Mutations in an antibody Fv against a ClpX-type ZB domain

The target, from a ClpX-type ZB domain-containing protein of a marine sediment metagenome: MTKTENTWFQCAECPREGDTYYTVLRGHKEIKLCRVCLERIAQDLADGKGLQEYEGIDINEVLGIESGDEIQFEMELT

The starting Fv: VH: EVKLQESGAELVKPGASVKLSCKASGYDFTRSQMDWVKQRPGQGLEWIGNIYPKYGHINYNEKFKNKATLTVDTSSSTAYMQLSSLTSDDSAVYYCARRDVDDDYIYTYENVFWGQGTSVTVSS VL: DIVMTQSQKFMSTSVGDRVSITCKASQNNLYEFSWYQQKPGKSPKPLIYWDTKRYTGVPDRFTGSRSGTDFTLTISNVQSEDLADYFCEQLYTFPLTFGAGTKLELK

This is the structural model for those sequences.
């Protein structure tokens, strides 16, 4: 995901407008999200709620989760 | 502190126009949308539209697009709504409301704010 | 336009009771739905956002829930200060729309 500032946008998932947005993928197409919707979708993805059409979201960065040793340990088991 | 101070009550004649004001303080006026809402006595709420002050972008409810005109003056942190061709159906309380924050959203009591309302009475 | 229907215009209750106020949306897939409280002569007060989350300072006796297009505000242990009008609002798509309101009264 990429953050863009100082450019007007309309959120793809809610009525919010602003000038700071996050570009993510939905169904292989780029969409613009406000911070509110980004956090909600990231939380739903982290909870396993099956929002697989959303791609390019760094869940740990968005939610402020430290991803260090636990994530690396799981990857090593593969 | 966030404050939205709306203009005083209006008594106007049918066919006239009125311009209501909503002066904001305690936040960055340019980076939050300002909403306008109508409430007739004993009835529910109707969303009129909103304006994003920094860019002047406006969303109107189609029902009000030929009735209301939304503007802002960023130098005075004031939002305006002009109502034209007034009829008795326009007699209502009109609210301005700030309901979200542009840069870092925070759903707290401090980021959702309604003005005290302006009463408009249209009578002959 | 999304129609928000509050089929009960009035509800009678007593202090200490549990009441549920309902709102039905004409469409599914609403991501943002809110509840407001309004007392006579006052501006609306926000209670609930995103179906279930309370604004800061809202007592925990107010709870929001959702089942499909049916949205419910539940007030447990009703207090005399809870007697007010209650409105739902959808904030998913323009035009933003409100329910017509439900007035909570003492028996």
């Amino acid at each position: 995901m990429t953050k863009t500032e100082n450019t007007w946008f309309q959120c793809a998932e809610c009525p919010r407008e602003g000038d700071t947005y996050y570009t993510v993928l939905r169904g292989h197409k780029e969409i613009k999200l406000c911070r509110v919707c980004l956090e909600r979708i990231a939380q739903d993805l982290a909870d396993g709620k099956g929002l697989q059409e959303y791609e390019g979201i760094d869940i740990n960065e968005v939610l402020g989760i430290e991803s260090g040793d636990e994530i690396q340990f799981e990857m090593e088991l593969t | 502190e966030v404050k939205l101070q709306e203009s005083g009550a209006e008594l106007v004649k049918p066919g006239a126009s009125v311009k209501l004001s909503c002066k904001a303080s305690g936040y960055d006026f340019t980076r939050s949308q300002m909403d306008w809402v109508k409430q007739r006595p004993g009835q529910g709420l109707e969303w009129i539209g909103n304006i994003y002050p920094k860019y002047g972008h406006i969303n109107y409810n189609e029902k009000f697009k030929n009735k209301a005109t939304l503007t802002v003056d960023t130098s005075s942190s004031t939002a305006y709504m002009q109502l034209s061709s007034l009829t008795s159906d326009d007699s209502a309380v009109y609210y301005c409301a700030r309901r979200d924050v542009d840069d870092d959203y925070i759903y707290t009591y401090e980021n959702v704010f309604w003005g005290q309302g302006t009463s408009v009475t249209v009578s002959s | 336009d999304i129609v928000m229907t509050q089929s009960q215009k009035f509800m009678s209750t007593s202090v200490g009771d549990r009441v549920s106020i309902t709102c039905k949306a004409s469409q599914n897939n609403l991501y943002e739905f809110s509840w407001y409280q309004q007392k006579p002569g006052k501006s609306p007060k926000p209670l609930i956002y995103w179906d279930t989350k309370r604004y800061t300072g809202v007592p925990d006796r107010f709870t929001g829930s959702r089942s499909g297009t049916d949205f419910t505000l539940t007030i447990s242990n009703v207090q005399s200060e809870d007697l007010a009008d209650y409105f739902c609002e959808q904030l998913y798509t323009f035009p933003l729309t409100f329910g017509a309101g439900t007035k909570l009264e003492l028996k």

The site consisted mainly of the target's loop residues between Asn6 and Asp19, with a helical patch bearing Arg35, Val36, Glu39 and Arg40. At the start, VH Gln33, His57 and Asn59 hydrogen-bonded to target Glu17, while VH Asp100 and VL Glu32 formed salt bridges with target Arg16. Numbering is sequential along each chain, and antibody residues are marked VH or VL.

All structures and binding effects here were predicted by computer, and none was measured at the bench. Each mutant was built on and compared with the template, meaning the best design up to that point.

The first mutant had leucine in place of VH Gln33, asparagine in place of VH His57 and glycine in place of VH Asp103, and it ranked lower. The aspartate had made no stable contact, but the other two residues had both bonded to target Glu17. Losing those bonds was a plausible cause, although the mutant could not be placed reliably on the target.

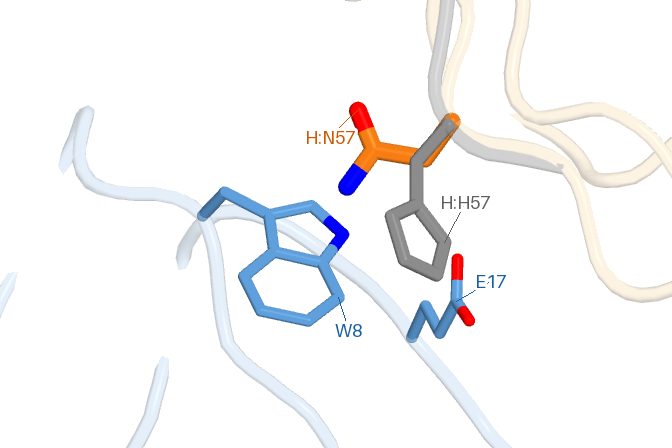
Asparagine (new, orange) in place of VH His57 (old, gray), overlaid on the earlier pose, with target Trp8 and Glu17 in blue. These views use one predicted model apiece and draw its polar contacts as dashes; the discussion ignores those that don't recur across predictions.

Leucine in place of VH Arg31 and methionine in place of VH Tyr105 left predicted binding about the same. The arginine had only grazed target Asn6 and Asp19, and the tyrosine had rested on target Arg35. The pose shifted and neither replacement held a contact, so those interactions seemed dispensable. The starting design remained the template.

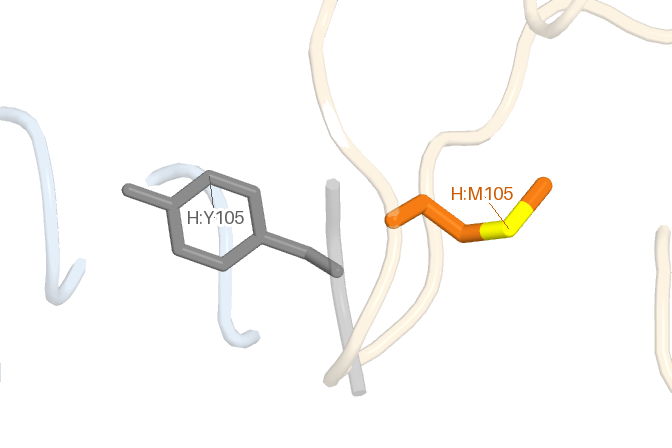
Methionine in place of VH Tyr105, with the old binder overlaid on the new pose.

Phenylalanine in place of VH Tyr55, tryptophan in place of VH Asp100 and phenylalanine in place of VH Tyr107 gave a predicted gain and became the template. VH Phe55 gave up a hydrogen bond to target Asp19 but lay against Thr7, Trp8 and Asp19. VH Trp100 traded the salt bridge for packing against target Pro15 and Arg16, both good partners for a broad aromatic face. VH Phe107 reached target Arg35 and Glu39, and VH Lys54 gained a hydrogen bond to target Asn6. Broader packing may have outweighed the lost polar contacts, but no single mutation could be credited.

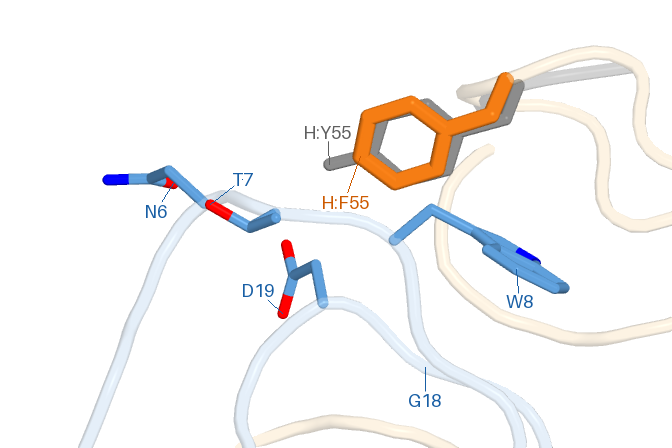
Phenylalanine in place of VH Tyr55, beside target Thr7, Trp8 and Asp19.

With serine in place of VH Asp103, tyrosine in place of VL Leu30 and phenylalanine in place of VL Tyr31, the Fv was predicted to bind more tightly, and all three were carried forward. Where the aspartate had found no lasting partner, VH Ser103 nestled against target Cys34 and Arg35 and hydrogen-bonded to the latter's backbone. A small, neutral residue probably suited that close approach. VL Phe31 exchanged packing against target Arg40 for a hydrogen bond through its own backbone, while VL position 30 stayed unengaged.

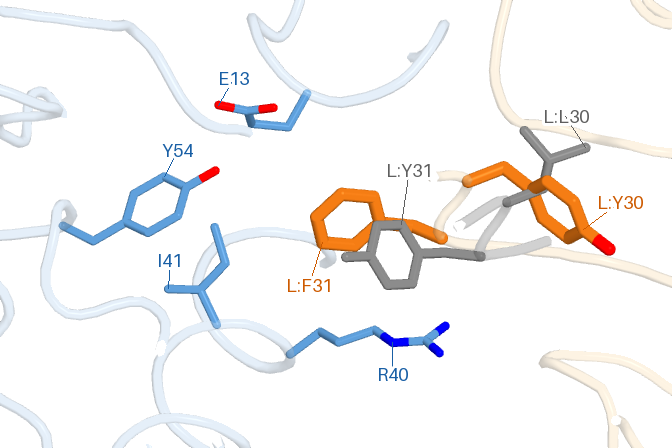
Phenylalanine in place of VL Tyr31 and tyrosine in place of VL Leu30, with target Glu13 and Arg40.

Isoleucine in place of VH Gln33, tyrosine in place of VH Asp102 and aspartate in place of VL Glu32 brought a large predicted loss. In the template, the two VH residues had bonded to the backbone of target Glu17 and Asp19, respectively, and VL Glu32 had paired with target Arg16. An isoleucine side chain cannot hydrogen-bond, tyrosine adds bulk and aspartate shortens the reach of the charge. Without a trustworthy model, these possible causes could not be separated.

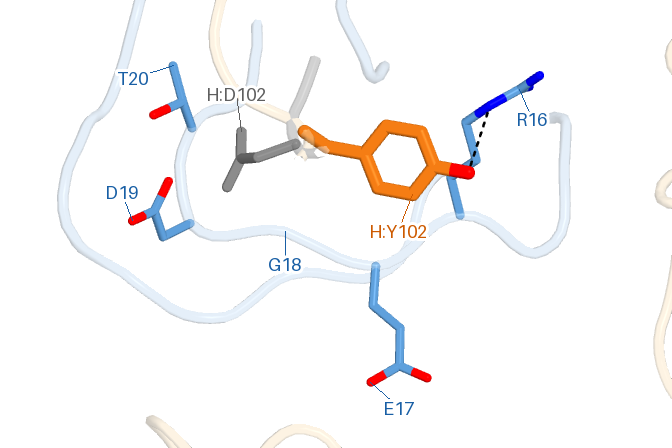
Tyrosine in place of VH Asp102, near target Gly18, Asp19 and Thr20.

A mutant with phenylalanine in place of VH His57, isoleucine in place of VH Tyr109 and tryptophan in place of VL Phe31 ranked lower. In a shifted pose, VH Phe57 still touched target Trp8 but had lost Glu17. VH Ile109 merely brushed target Arg16, whereas the tyrosine had covered Val36 and bonded to Glu39. VL Trp31 lay against target Glu13 and Arg40 without the earlier backbone bond, and this apparently did not compensate.

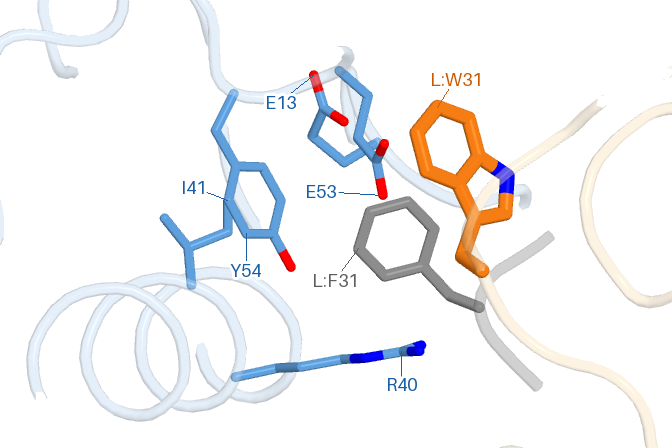
Tryptophan in place of VL Phe31, with target Glu13, Arg40 and Ile41.

Threonine in place of VH Phe55, phenylalanine in place of VH Ile106 and aspartate in place of VL Glu32 together ranked far lower. No dependable pose emerged. Threonine would offer target Trp8 and Asp19 much less surface than the ring had, while VH Ile106 had only skimmed target Val36. The shortened acid opposite target Arg16 had now appeared in two large losses, though never alone.

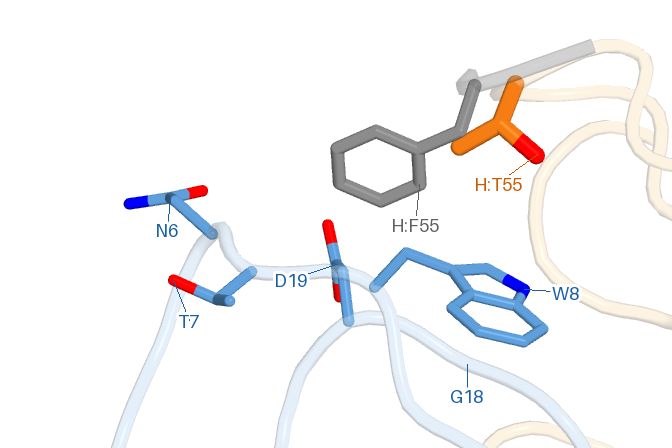
Threonine in place of VH Phe55, beside target Thr7, Trp8 and Asp19.

The next mutant, with methionine in place of VH Phe55 and arginine in place of both VH His57 and VL Leu91, was predicted to bind far more weakly. It removed two rings from around target Trp8 and put a charge where leucine had lightly touched target Pro15. Arginine might seem a natural partner for target Glu17, but the binding geometry was too uncertain to show any such pairing.

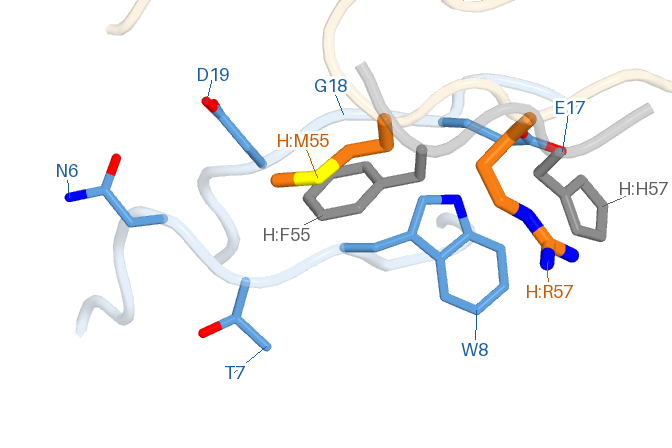
Methionine in place of VH Phe55 and arginine in place of VH His57, with target Trp8, Glu17 and Asp19.

Proline in place of VH Asp102, with leucine in place of both VL Tyr30 and VL Phe94, ranked higher and became the template. The aspartate had touched target Gly18 and bonded to the Asp19 backbone, but at the price of bringing two negative charges together. Proline made no stable contact, and may have relieved that repulsion or stiffened the loop. The pose moved, and VH Ser103 gained packing against target Phe9 and bonds to the backbone of Asp19 and Arg35. Meanwhile VH Tyr109 released target Val36 and Glu39, and VL Trp50 left target Arg40. VL Leu94 kept the contact with target Pro15, and the restored VL Leu30 remained unengaged.

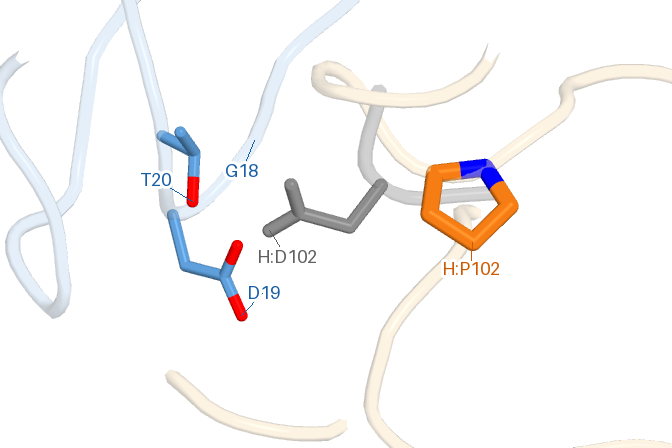
Proline in place of VH Asp102, near target Gly18, Asp19 and Thr20.

Putting histidine in place of VH Phe55 and tryptophan in place of VL Leu96 produced a predicted loss. VH His55 retained target Trp8 but lost Thr7 and Asp19, while VL Trp96 made fuller contact with target Pro15. The pose shifted, breaking the salt bridge from VH Lys54 to target Asp19 and parting VH His57 from target Trp8 and VH Trp100 from target Pro15. New packing elsewhere, including VH Tyr52 against target Trp8, seemed insufficient to repay this.

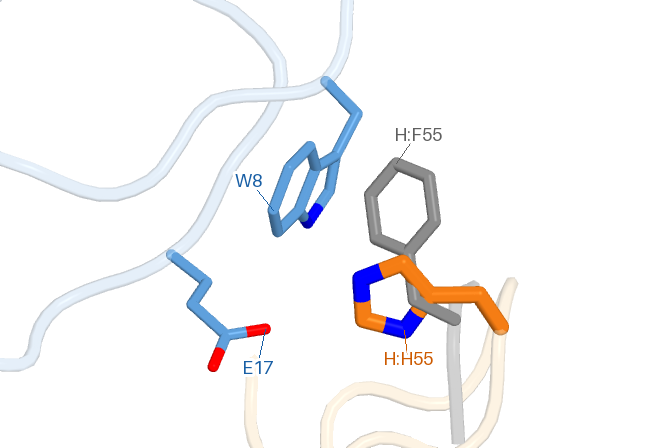
Histidine in place of VH Phe55, with target Trp8 and Glu17 and the old binder overlaid on the new pose.

Isoleucine in place of VH Phe107 and phenylalanine in place of VL Glu32 made little difference to the ranking, so the template stood. In an altered pose, VH Ile107 settled on target Val36, and VL Phe32 exchanged the salt bridge with target Arg16 for packing against Cys14, Cys37 and Arg40. Other contacts with the target loop were both gained and lost. That salt bridge therefore looked replaceable, at least when new packing came with the change.

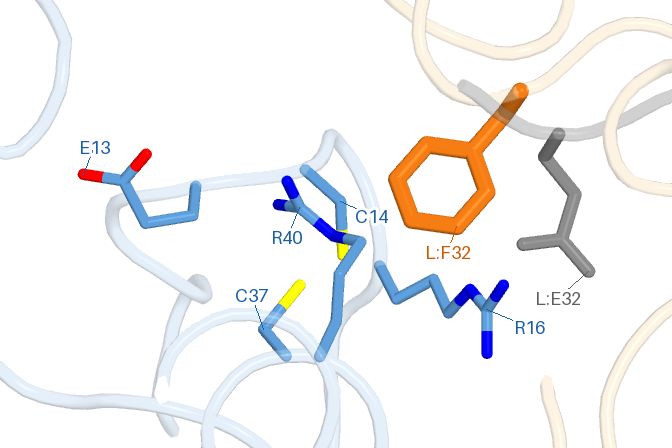
Phenylalanine in place of VL Glu32, among target Cys14, Arg16, Cys37 and Arg40.

Combining tryptophan in place of VH Gln33, phenylalanine in place of VH Ser103 and isoleucine in place of VH Phe107 led to a large predicted loss. The isoleucine had just been tolerated, so suspicion fell on the two new rings. Each replaced a polar residue bonded to the target backbone, at Glu17 for the glutamine and at Asp19, Thr20 and Arg35 for the serine. Crowding was plausible, but there was no reliable complex to confirm it.

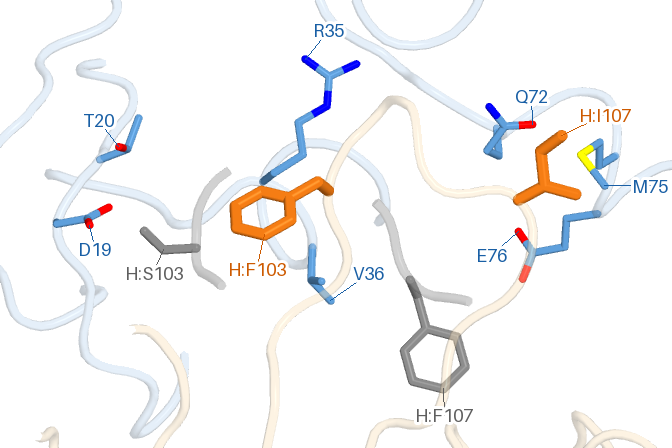
Phenylalanine in place of VH Ser103 and isoleucine in place of VH Phe107, overlaid on the earlier pose, with target Asp19, Thr20, Arg35 and Val36.

With alanine in place of VH Ile106 and leucine in place of VH Phe107, the Fv was predicted to bind more tightly and became the template. VH Leu107 sat against target Val36, an aliphatic match where the ring had made only glancing contact, and VL Trp50 regained target Arg40. Yet VH Ala106 surrendered most of the isoleucine's packing against target Arg35, Glu39, Ile71 and Phe73, and VH Ser103 lost its bond to target Asp19. The contacts alone did not fully explain the gain.

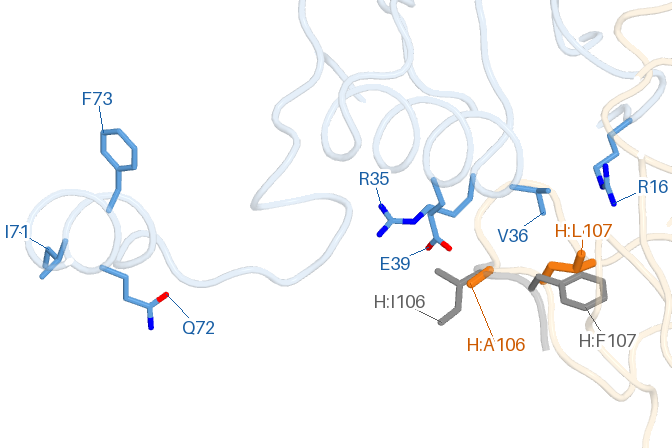
Alanine in place of VH Ile106 and leucine in place of VH Phe107, with target Arg35, Val36, Glu39 and Phe73.

A mutant carrying leucine in place of VH Gln33, valine in place of VH Phe55 and methionine in place of VH Asp104 ranked far lower. Its position on the target was unresolved. VH Asp104 had touched target Thr20 and sat near the like charge of Asp19. Any relief from removing it was probably outweighed by losing the glutamine's bond to target Glu17, the ring's cover of target Trp8, or both.

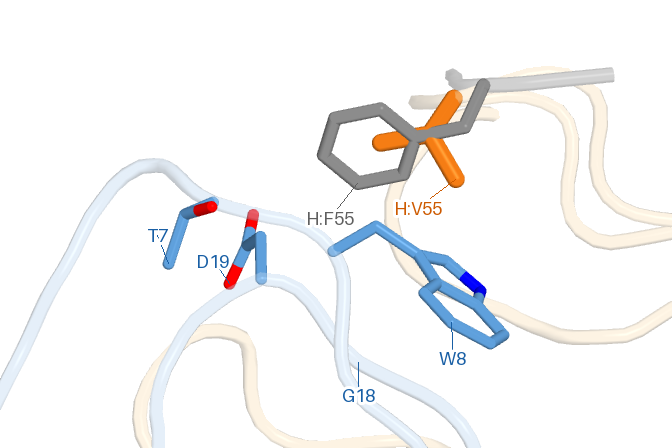
Valine in place of VH Phe55, overlaid on the earlier pose, with target Thr7, Trp8 and Asp19.

Valine in place of VH Phe55, tyrosine in place of VH His57 and aspartate in place of VH Asn59 gave a large predicted loss. The histidine and asparagine had both bonded to target Glu17, which would now face a larger ring and another acid, while valine offered less surface to target Trp8. This remained an inference, since no convincing pose was found.

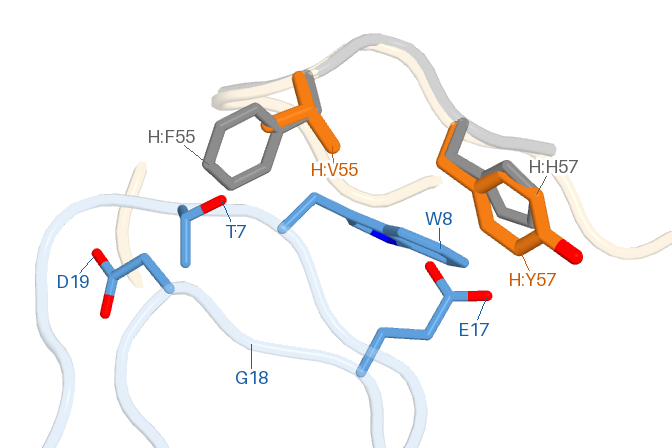
Tyrosine in place of VH His57 and valine in place of VH Phe55, overlaid on the earlier pose, with target Trp8, Glu17 and Asp19.

The best design overall was the template that acquired VH Ala106 and Leu107: VH: EVKLQESGAELVKPGASVKLSCKASGYDFTRSQMDWVKQRPGQGLEWIGNIYPKFGHINYNEKFKNKATLTVDTSSSTAYMQLSSLTSDDSAVYYCARRWVPSDYALTYENVFWGQGTSVTVSS VL: DIVMTQSQKFMSTSVGDRVSITCKASQNNLFEFSWYQQKPGKSPKPLIYWDTKRYTGVPDRFTGSRSGTDFTLTISNVQSEDLADYFCEQLYTLPLTFGAGTKLELK

It differed from the start by VH Phe55, Trp100, Pro102, Ser103, Ala106 and Leu107, and by VL Phe31 and Leu94. It ranked far higher than the starting Fv, although its interface was predicted with only moderate confidence.

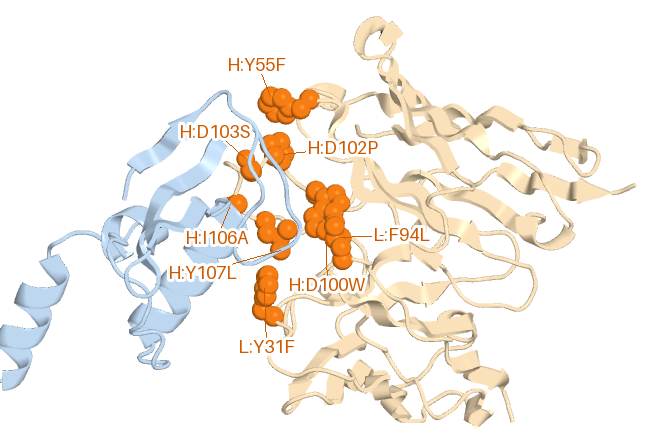
The final complex, with the target pale blue, the binder pale orange and side chains that differ from the start as orange spheres.

The predictions favored keeping polar partners for target Glu17, namely VH Gln33, His57 and Asn59, with VH Lys54 opposite target Asp19. Around them they favored aromatic faces: VH Tyr52 along the target loop, VH Phe55 over target Trp8 and VH Trp100 over target Pro15 and Arg16. Further along that VH loop, the preferred combination was proline at 102, a small hydrogen-bonding serine at 103, alanine at 106 and leucine at 107 against target Val36. VL Phe31 and Trp50 covered the target helix, VL Leu94 met target Pro15, and VL position 32 accepted glutamate or phenylalanine. The changes to avoid, on these predictions, were replacing VH Gln33, Phe55 or His57, putting a large ring at VH 102 or 103, adding an acid beside target Glu17 and shortening VL Glu32 to aspartate. Because the mutations always came in groups, each preference rested on combinations and none on a position tested alone.